# Recognizing a mixed helical surface with a nanobody

A protein surface that mixes oily and charged side chains poses a double problem. A partner has to cover the nonpolar area closely while leaving the charged groups access to water or to suitable polar neighbors. Here the surface belongs to the peptide maturation system acyl carrier-related protein of Faecalicatena contorta, and the binder is a nanobody. Every structure and binding outcome below is computed, with nothing measured.

Target sequence: MCTINEFNKIMVKRSGIDFSQNTQLWNTPLLGNELNIPVRELILIYFDIESVFKFKVPEDEIIEGCFKTYDSILKMIKKYVTLEY

Starting nanobody: QVQLVESGGRLVQTGGSLRLSCAASGDTSGITINGWFRQAPGKEREFVAAISNILRLTYYADSVAGRFTISRDNAKNTVALQMNSLKPEDTAIYYCAADELKPDESWETYWGQGTQVTVSS

The two are predicted to dock like this:
């Protein structure tokens, strides 16, 4: 609950999209034509996640494509925040 | 400050291949996106390809997808564009670019001087 709320705040701030009200978009490519989030904004999202959740995103998560969709980012956050608590 | 220098542009025949290189110097610590743009005679500058090392993402204009490959060598601080299956419409001055994310979250773009690519029939 708290983790998803903080993540949603980041996504509204950077993309203007409230994914909590648009669950059909959770697996839509962020950089694709439908959402068309600029690469610059996705980089800001990356840094916001590290700042807000107090961990460094592992390189292997990025290589495996965690920043492709809202859902893949959320799953990655839950993996590392849960483990630290 | 970042300085960018392109190299490798030359005349090639249709169907040929060419590799462009872009060397970066100066304080590159804030560079998060590297890219290539091109400008053909009488046309506006257009996007070709970009790479983000942070996100391990590459992105291509539809006109070059499948034919061109962008890559970055962090040890040499260089960005390359491998161009295959070249066509006459690829003839242009090719510019490398770098986007700096500054501490205040503003962006600054640096440009190279350009390198001429000419594809003959």
């Amino acid at each position: 609950m708290c983790t998803i709320n903080e993540f949603n705040k980041i996504m509204v701030k950077r993309s203007g999209i409230d994914f909590s009200q648009n669950t059909q978009l959770w697996n839509t490519p962020l950089l694709g034509n439908e959402l068309n989030i600029p690469v610059r904004e996705l980089i800001l999202i990356y840094f916001d996640i590290e700042s807000v959740f107090k961990f460094k995103v592992p390189e292997d998560e990025i290589i495996e494509g965690c920043f492709k969709t809202y859902d893949s980012i959320l799953k990655m956050i839950k993996k590392y925040v849960t483990l630290e608590y | 400050q970042v300085q960018l220098v392109e190299s490798g542009g030359r005349l090639v025949q249709t169907g040929g291949s060419l590799r462009l290189s872009c060397a970066a110097s100066g304080d590159t610590s804030g560079i998060t996106i590297n890219g290539w743009f091109r400008q053909a005679p009488g046309k506006e500058r257009e996007f070709v390809a970009a790479i983000s090392n942070i996100l391990r993402l590459t992105y291509y204009a539809d006109s070059v997808a499948g034919r061109f490959t962008i890559s970055r060598d962090n040890a040499k601080n260089t960005v390359a564009l491998q161009m295959n299956s070249l066509k006459p419409e690829d003839t242009a001055i090719y510019y490398c670019a770098a986007d700096e994310l500054k501490p205040d979250e503003s962006w600054e773009t640096y440009w190279g001087q350009g390198t001429q690519v000419t594809v003959s029939s």

Numbering runs sequentially along each chain, with no antibody scheme. The target's largely helical site presents nonpolar and aromatic V39, L42, I43, L44, Y46, F47, I62 and F67, alongside basic R14 and R40 and acidic D48 and E59. All three of the nanobody's binding loops, CDR1 to CDR3, reach it. Each trial alters the best design so far and is compared with it.

## Trial 1: S52->A

S52->A in CDR2 improves predicted binding. Serine and alanine both only graze target V39 and I43, so the contacts do not explain the gain, although losing a hydroxyl may suit these nonpolar neighbors. A52 is carried forward.

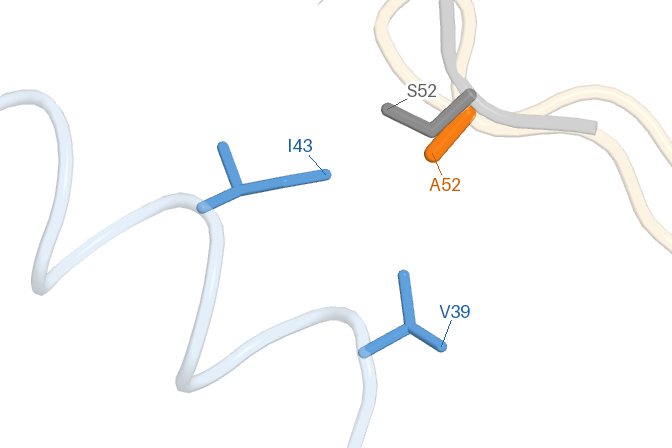
S52->A beside target V39 and I43, with the old side chain gray, the new one orange and target residues blue. Dashes in these pictures mark polar contacts in a single prediction; some don't hold up in repeat predictions, and the text doesn't count them.

## Trial 2: E105->D/T109->R

With E105->D/T109->R in CDR3, predicted binding improves. The shorter D105 keeps the salt bridge to target R14, stays near acidic D48 and touches L44. R109 replaces threonine's hydrogen bond to target R40 with a seemingly unfavorable pairing of positive charges, and binder I33 leaves target V39. Neither substitution can be credited alone, and both are kept.

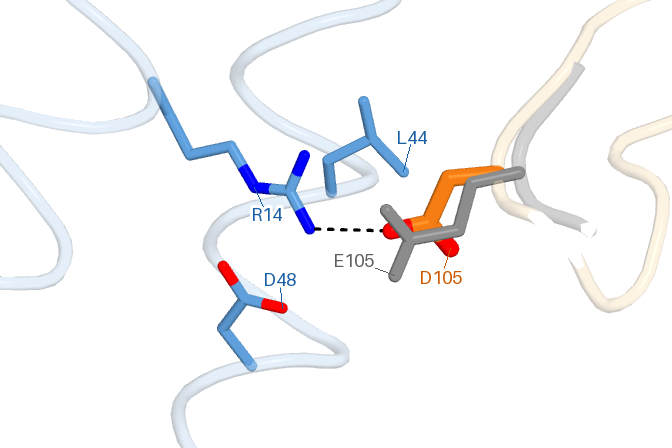
E105->D with target R14, L44 and D48.

## Trial 3: L55->S

L55->S in CDR2 greatly reduces predicted binding. Leucine nestles among target L42, I43, Y46 and F67, whereas the serine variant cannot be placed reliably on the target. A small polar side chain probably leaves this hydrophobic pocket unfilled. L55 stays.

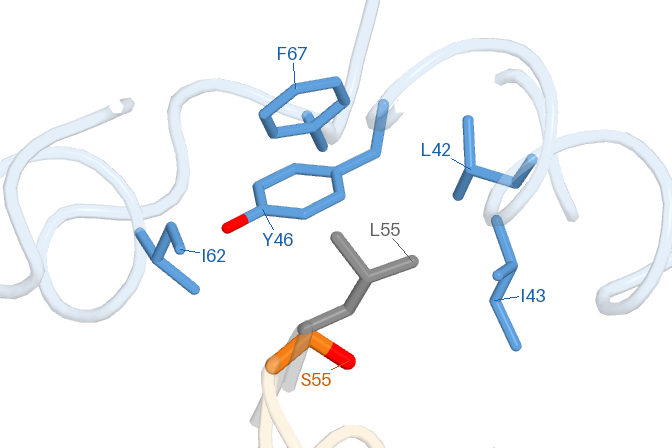
L55->S, laid onto the earlier design's pose, with target L42, I43, Y46, I62 and F67.

## Trial 4: L55->P/Y59->L

Predicted binding drops sharply with L55->P/Y59->L, both in CDR2. The parent has L55 in the pocket and Y59 against target V39, but the variant's placement is uncertain. Proline may restrict the loop and fill the pocket poorly, though Y59->L could also contribute. Both are discarded.

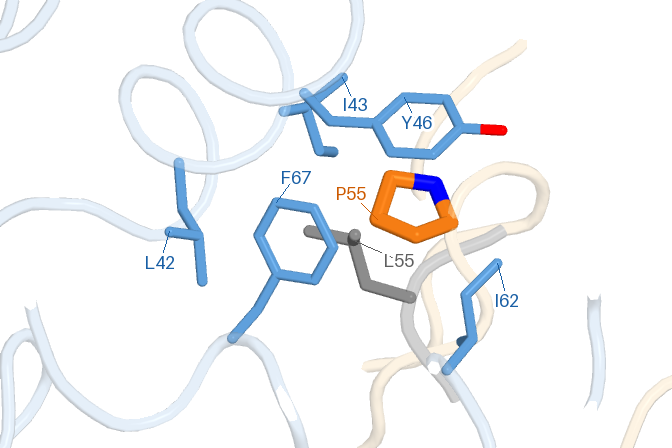
L55->P with target L42, I43, Y46, I62 and F67.

## Trial 5: R109->E

R109->E reduces predicted binding. Glutamate turns the apparent repulsion with target R40 into a salt bridge, and binder I33 regains target V39, so the contacts fail to account for the loss. One possibility is that R40, already paired with binder D99, gains little from another acid. R109 remains.

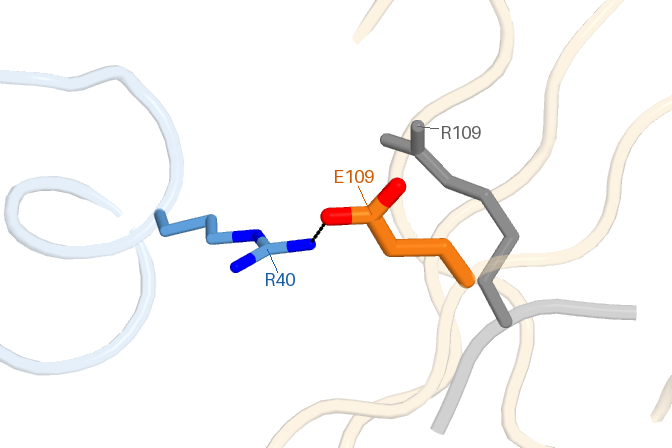
R109->E beside target R40.

## Trial 6: I54->A/L55->I

The CDR2 pair I54->A/L55->I leaves predicted binding much reduced. I54 lies against target Y46 and F47, while alanine only brushes Y46 and I62. I55 retains target L42, Y46 and F67 but misses I43. Binder A52 and L57 gain contact with target I43 and V39 respectively, apparently too little to compensate. Lost bulk at 54 or altered branching at 55 could be responsible, and neither change is kept.

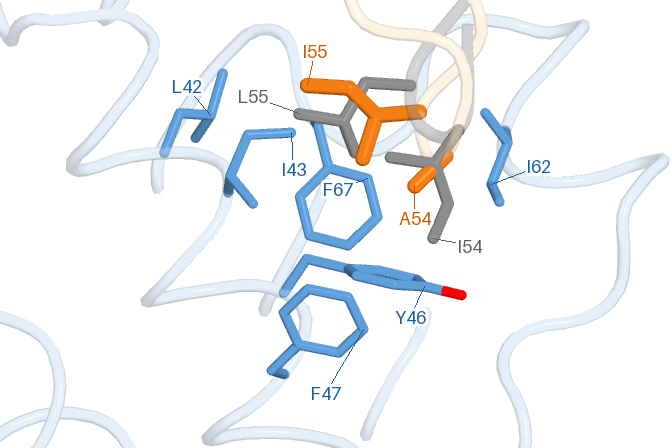
I54->A/L55->I with target L42, I43, Y46, F47, I62 and F67.

## Trial 7: T32->Q

For T32->Q in CDR1, predicted binding is improved. Threonine touches target I43, and the longer glutamine preserves that contact while reaching F47. It plausibly covers more nonpolar surface while its amide remains able to interact with water. Q32 joins the best design so far.

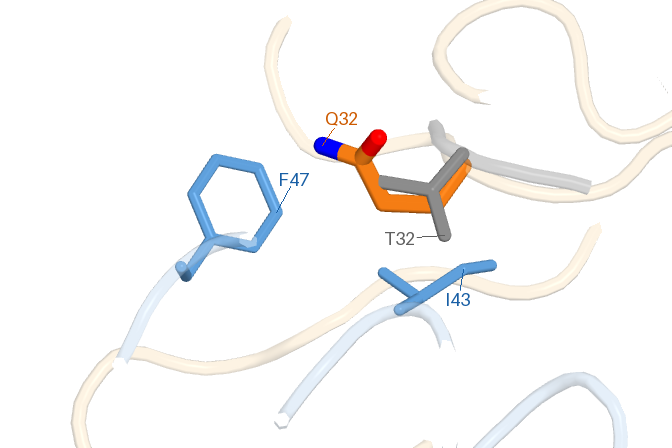
T32->Q with target I43 and F47.

## Trial 8: L55->Y

L55->Y causes a large fall in predicted binding. Tyrosine keeps leucine's partners, adds target I62 and forms a hydrogen bond to the backbone of target L42. However, neighboring binder R56 no longer rests against target E59 and I62. The ring may be too bulky to fit without disturbing the loop, so leucine is retained.

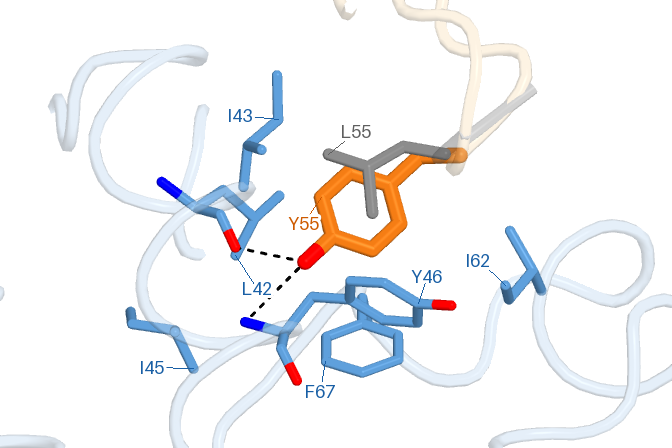
L55->Y with target L42, I43, I45, Y46, I62 and F67.

## Trial 9: R109->K

Predicted binding is essentially unchanged by R109->K. Lysine, like arginine, places a positive charge near target R40, suggesting that arginine's guanidinium group is not specifically required. The design keeps R109.

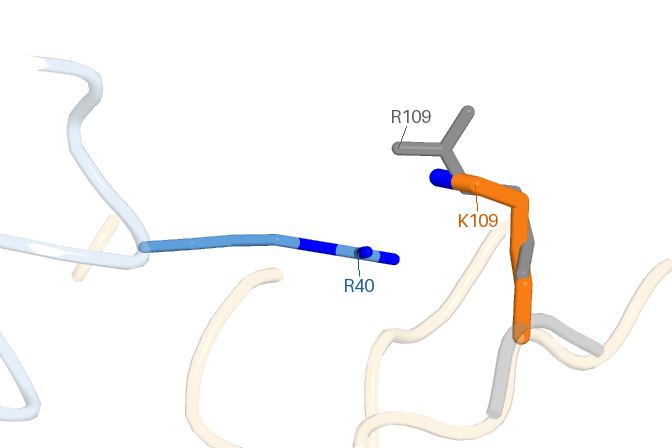
R109->K beside target R40.

## Trial 10: D99->Y

D99->Y in CDR3 strongly reduces predicted binding. Tyrosine lies against target R40 but cannot reproduce aspartate's salt bridge. Binder I33 also loses R40, while binder R109 and D105 are no longer near target R40 and D48 respectively. Losing the charge pair and adding bulk probably both matter. D99 stays.

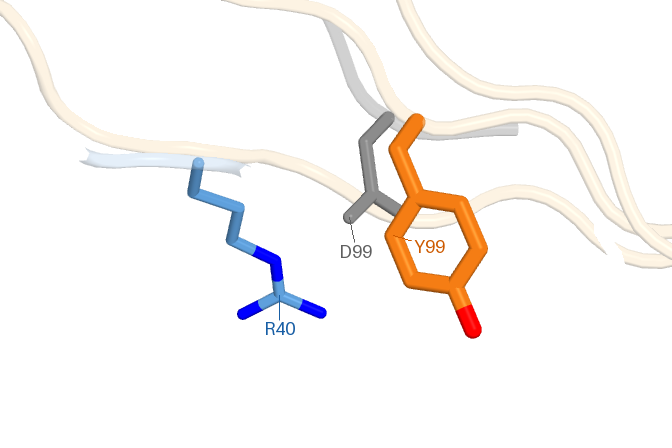
D99->Y beside target R40.

## Trial 11: L101->M

L101->M in CDR3 leaves predicted binding about the same. Methionine covers target L44 and F47 as leucine does, and binder W107 gains contact with L44. This patch seems to accept either nonpolar chain of similar size. With no clear gain, L101 is kept.

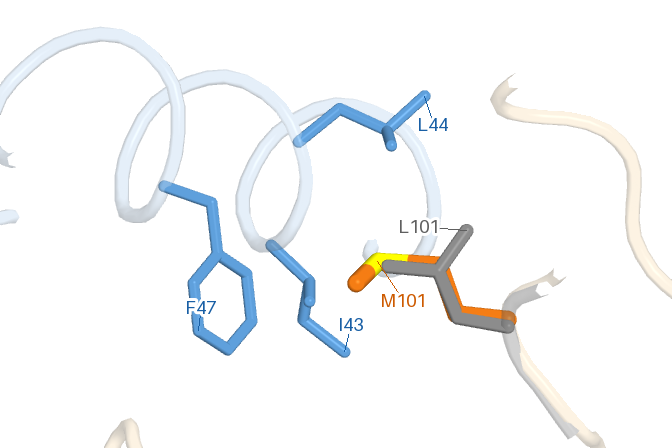
L101->M with target I43, L44 and F47.

## Trial 12: D99->E/D105->G

Under D99->E/D105->G, predicted binding is reduced. E99 preserves the salt bridge to target R40, although binder I33 loses its contact there. Glycine gives up D105's bridge to target R14 and its contact with L44, making no lasting contact of its own. That loss is a plausible cause, but the longer acid at 99 may share responsibility. Both aspartates remain.

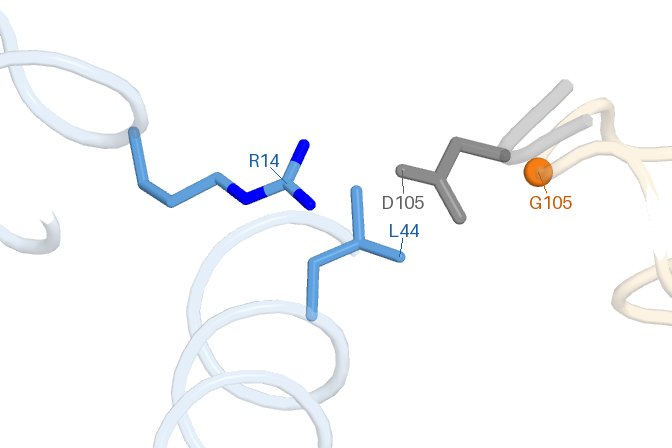
D105->G with target R14 and L44.

## Trial 13: L55->V/D99->Y

Combining L55->V/D99->Y reduces predicted binding severely. The parent's leucine in the pocket and salt bridge to target R40 are both replaced, and no dependable binding geometry emerges. Since D99->Y alone already carries a large penalty, valine's own effect is unknown. The pair is dropped.

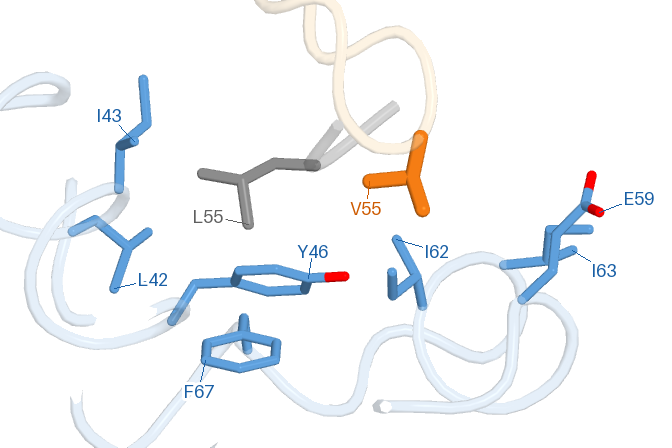
L55->V, laid onto the earlier design's pose, with target L42, I43, Y46, E59, I62, I63 and F67.

## Trial 14: W107->V

W107->V in CDR3 brings a steep reduction in predicted binding. Tryptophan spreads over target R40 and I43, whereas valine scarcely reaches R40. Binder I54 and L101 pick up I43, but L101 leaves target F47, and binder D99 loses its bridge to R40. The broad indole ring thus appears to support neighboring interactions as well as its own. W107 is retained.

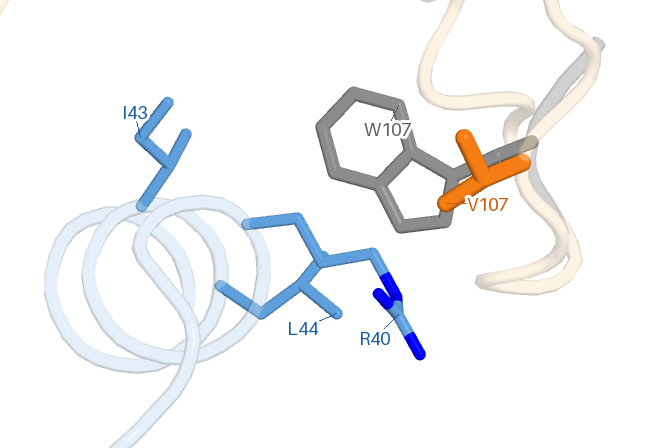
W107->V with target R40, I43 and L44.

## Trial 15: L55->W

With L55->W, predicted binding is greatly reduced. Tryptophan reaches target I62 in addition to leucine's partners, but binder R56 again loses its snug contact with target E59 and I62. The parallel with tyrosine suggests that the pocket has a size limit, and that extra contacts need not mean a better fit. L55 stays.

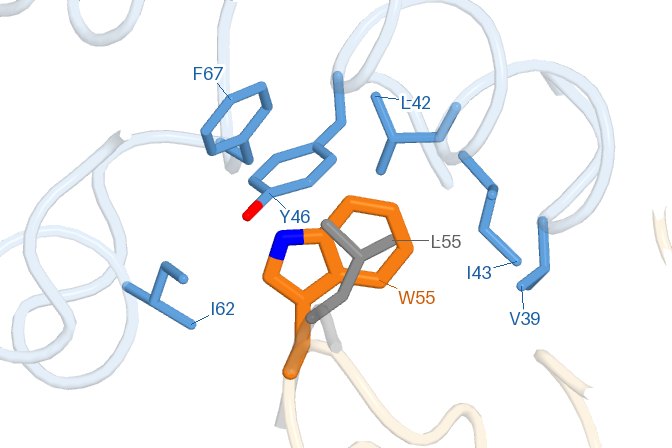
L55->W with target V39, L42, I43, Y46, I62 and F67.

## Trial 16: D99->Q/L101->W

Predicted binding falls a long way with D99->Q/L101->W. Glutamine offers target R40 a neutral hydrogen bond in place of a salt bridge. W101 touches target L44 but loses F47, and binder D105 draws away from target L44 and D48. Weaker electrostatic attraction and an oversized ring are both plausible causes, which this trial cannot separate. Neither substitution is adopted.

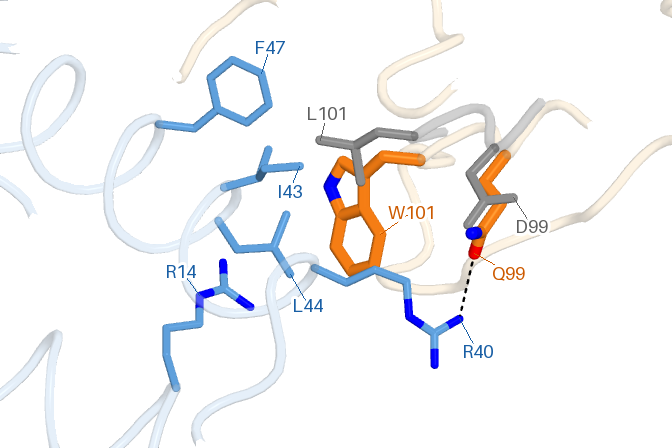
D99->Q/L101->W with target R14, R40, I43, L44 and F47.

## Trial 17: R56->L

R56->L in CDR2 leaves predicted binding effectively unchanged. Leucine forfeits the salt bridge to target E59, yet still touches E59 and I62 and extends to I63. Added nonpolar contact may offset the lost charge pair, or the bridge may contribute little. R56 remains in the best design so far.

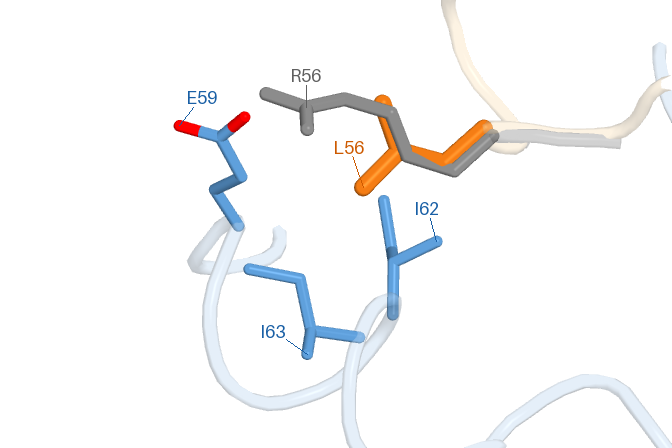
R56->L with target E59, I62 and I63.

## Trial 18: I54->L/R109->D

I54->L/R109->D markedly reduces predicted binding. The parent holds I54 against target Y46 and F47 and R109 near target R40, but the variant has no trustworthy modelled position. An acid at 109 is unfavorable in trial 5, and leucine's different branching may suit the aromatic rings less well, but their shares are unresolved. Both are set aside.

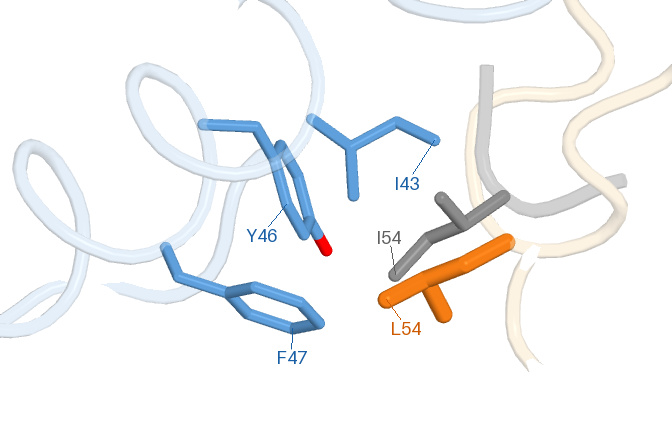
I54->L with target I43, Y46 and F47.

## The resulting design

The best design overall carries T32->Q/S52->A/E105->D/T109->R. Its predicted binding is greatly improved over the start, and its interface is modelled with confidence.

Final nanobody: QVQLVESGGRLVQTGGSLRLSCAASGDTSGIQINGWFRQAPGKEREFVAAIANILRLTYYADSVAGRFTISRDNAKNTVALQMNSLKPEDTAIYYCAADELKPDDSWERYWGQGTQVTVSS

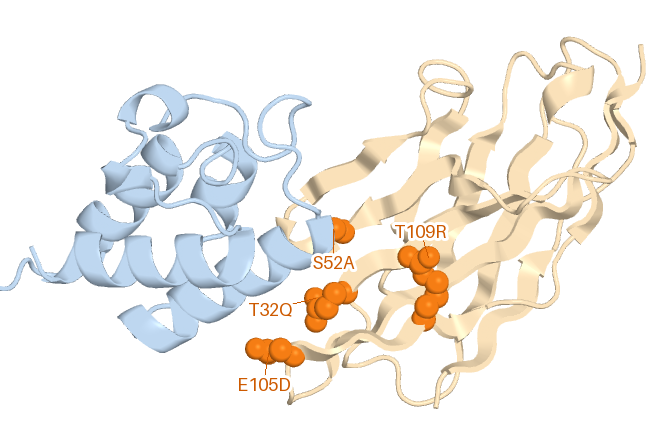
The whole final complex, with the target pale blue, the binder pale orange and side chains that differ from the start as orange spheres.

## What this target wants from a binder

The predictions favor closely fitted nonpolar contacts. Binder L55 suits the pocket of target L42, I43, Y46 and F67, where serine and large aromatic rings fare badly. Position 107 favors a broad ring over target R40 and I43, and position 101 a medium nonpolar chain, leucine or methionine, against L44 and F47. Binder I54 covers target Y46 and F47, though it is only tested alongside other changes. Glutamine at 32 and alanine at 52 are preferred to the original hydroxyl-bearing residues, while I33, L57 and Y59 supply further nonpolar contact.

Among charged positions, the predictions favor aspartate at binder 99 facing target R40 and, less certainly, at 105 facing R14. Position 56 accepts arginine or leucine. Position 109 accepts arginine or lysine, and an acid there is disfavored even when it forms a salt bridge. The changes to avoid are underfilling or crowding the pocket at 55, shrinking W107, removing the charge at 99, and adding a charge pair on the assumption that it must help.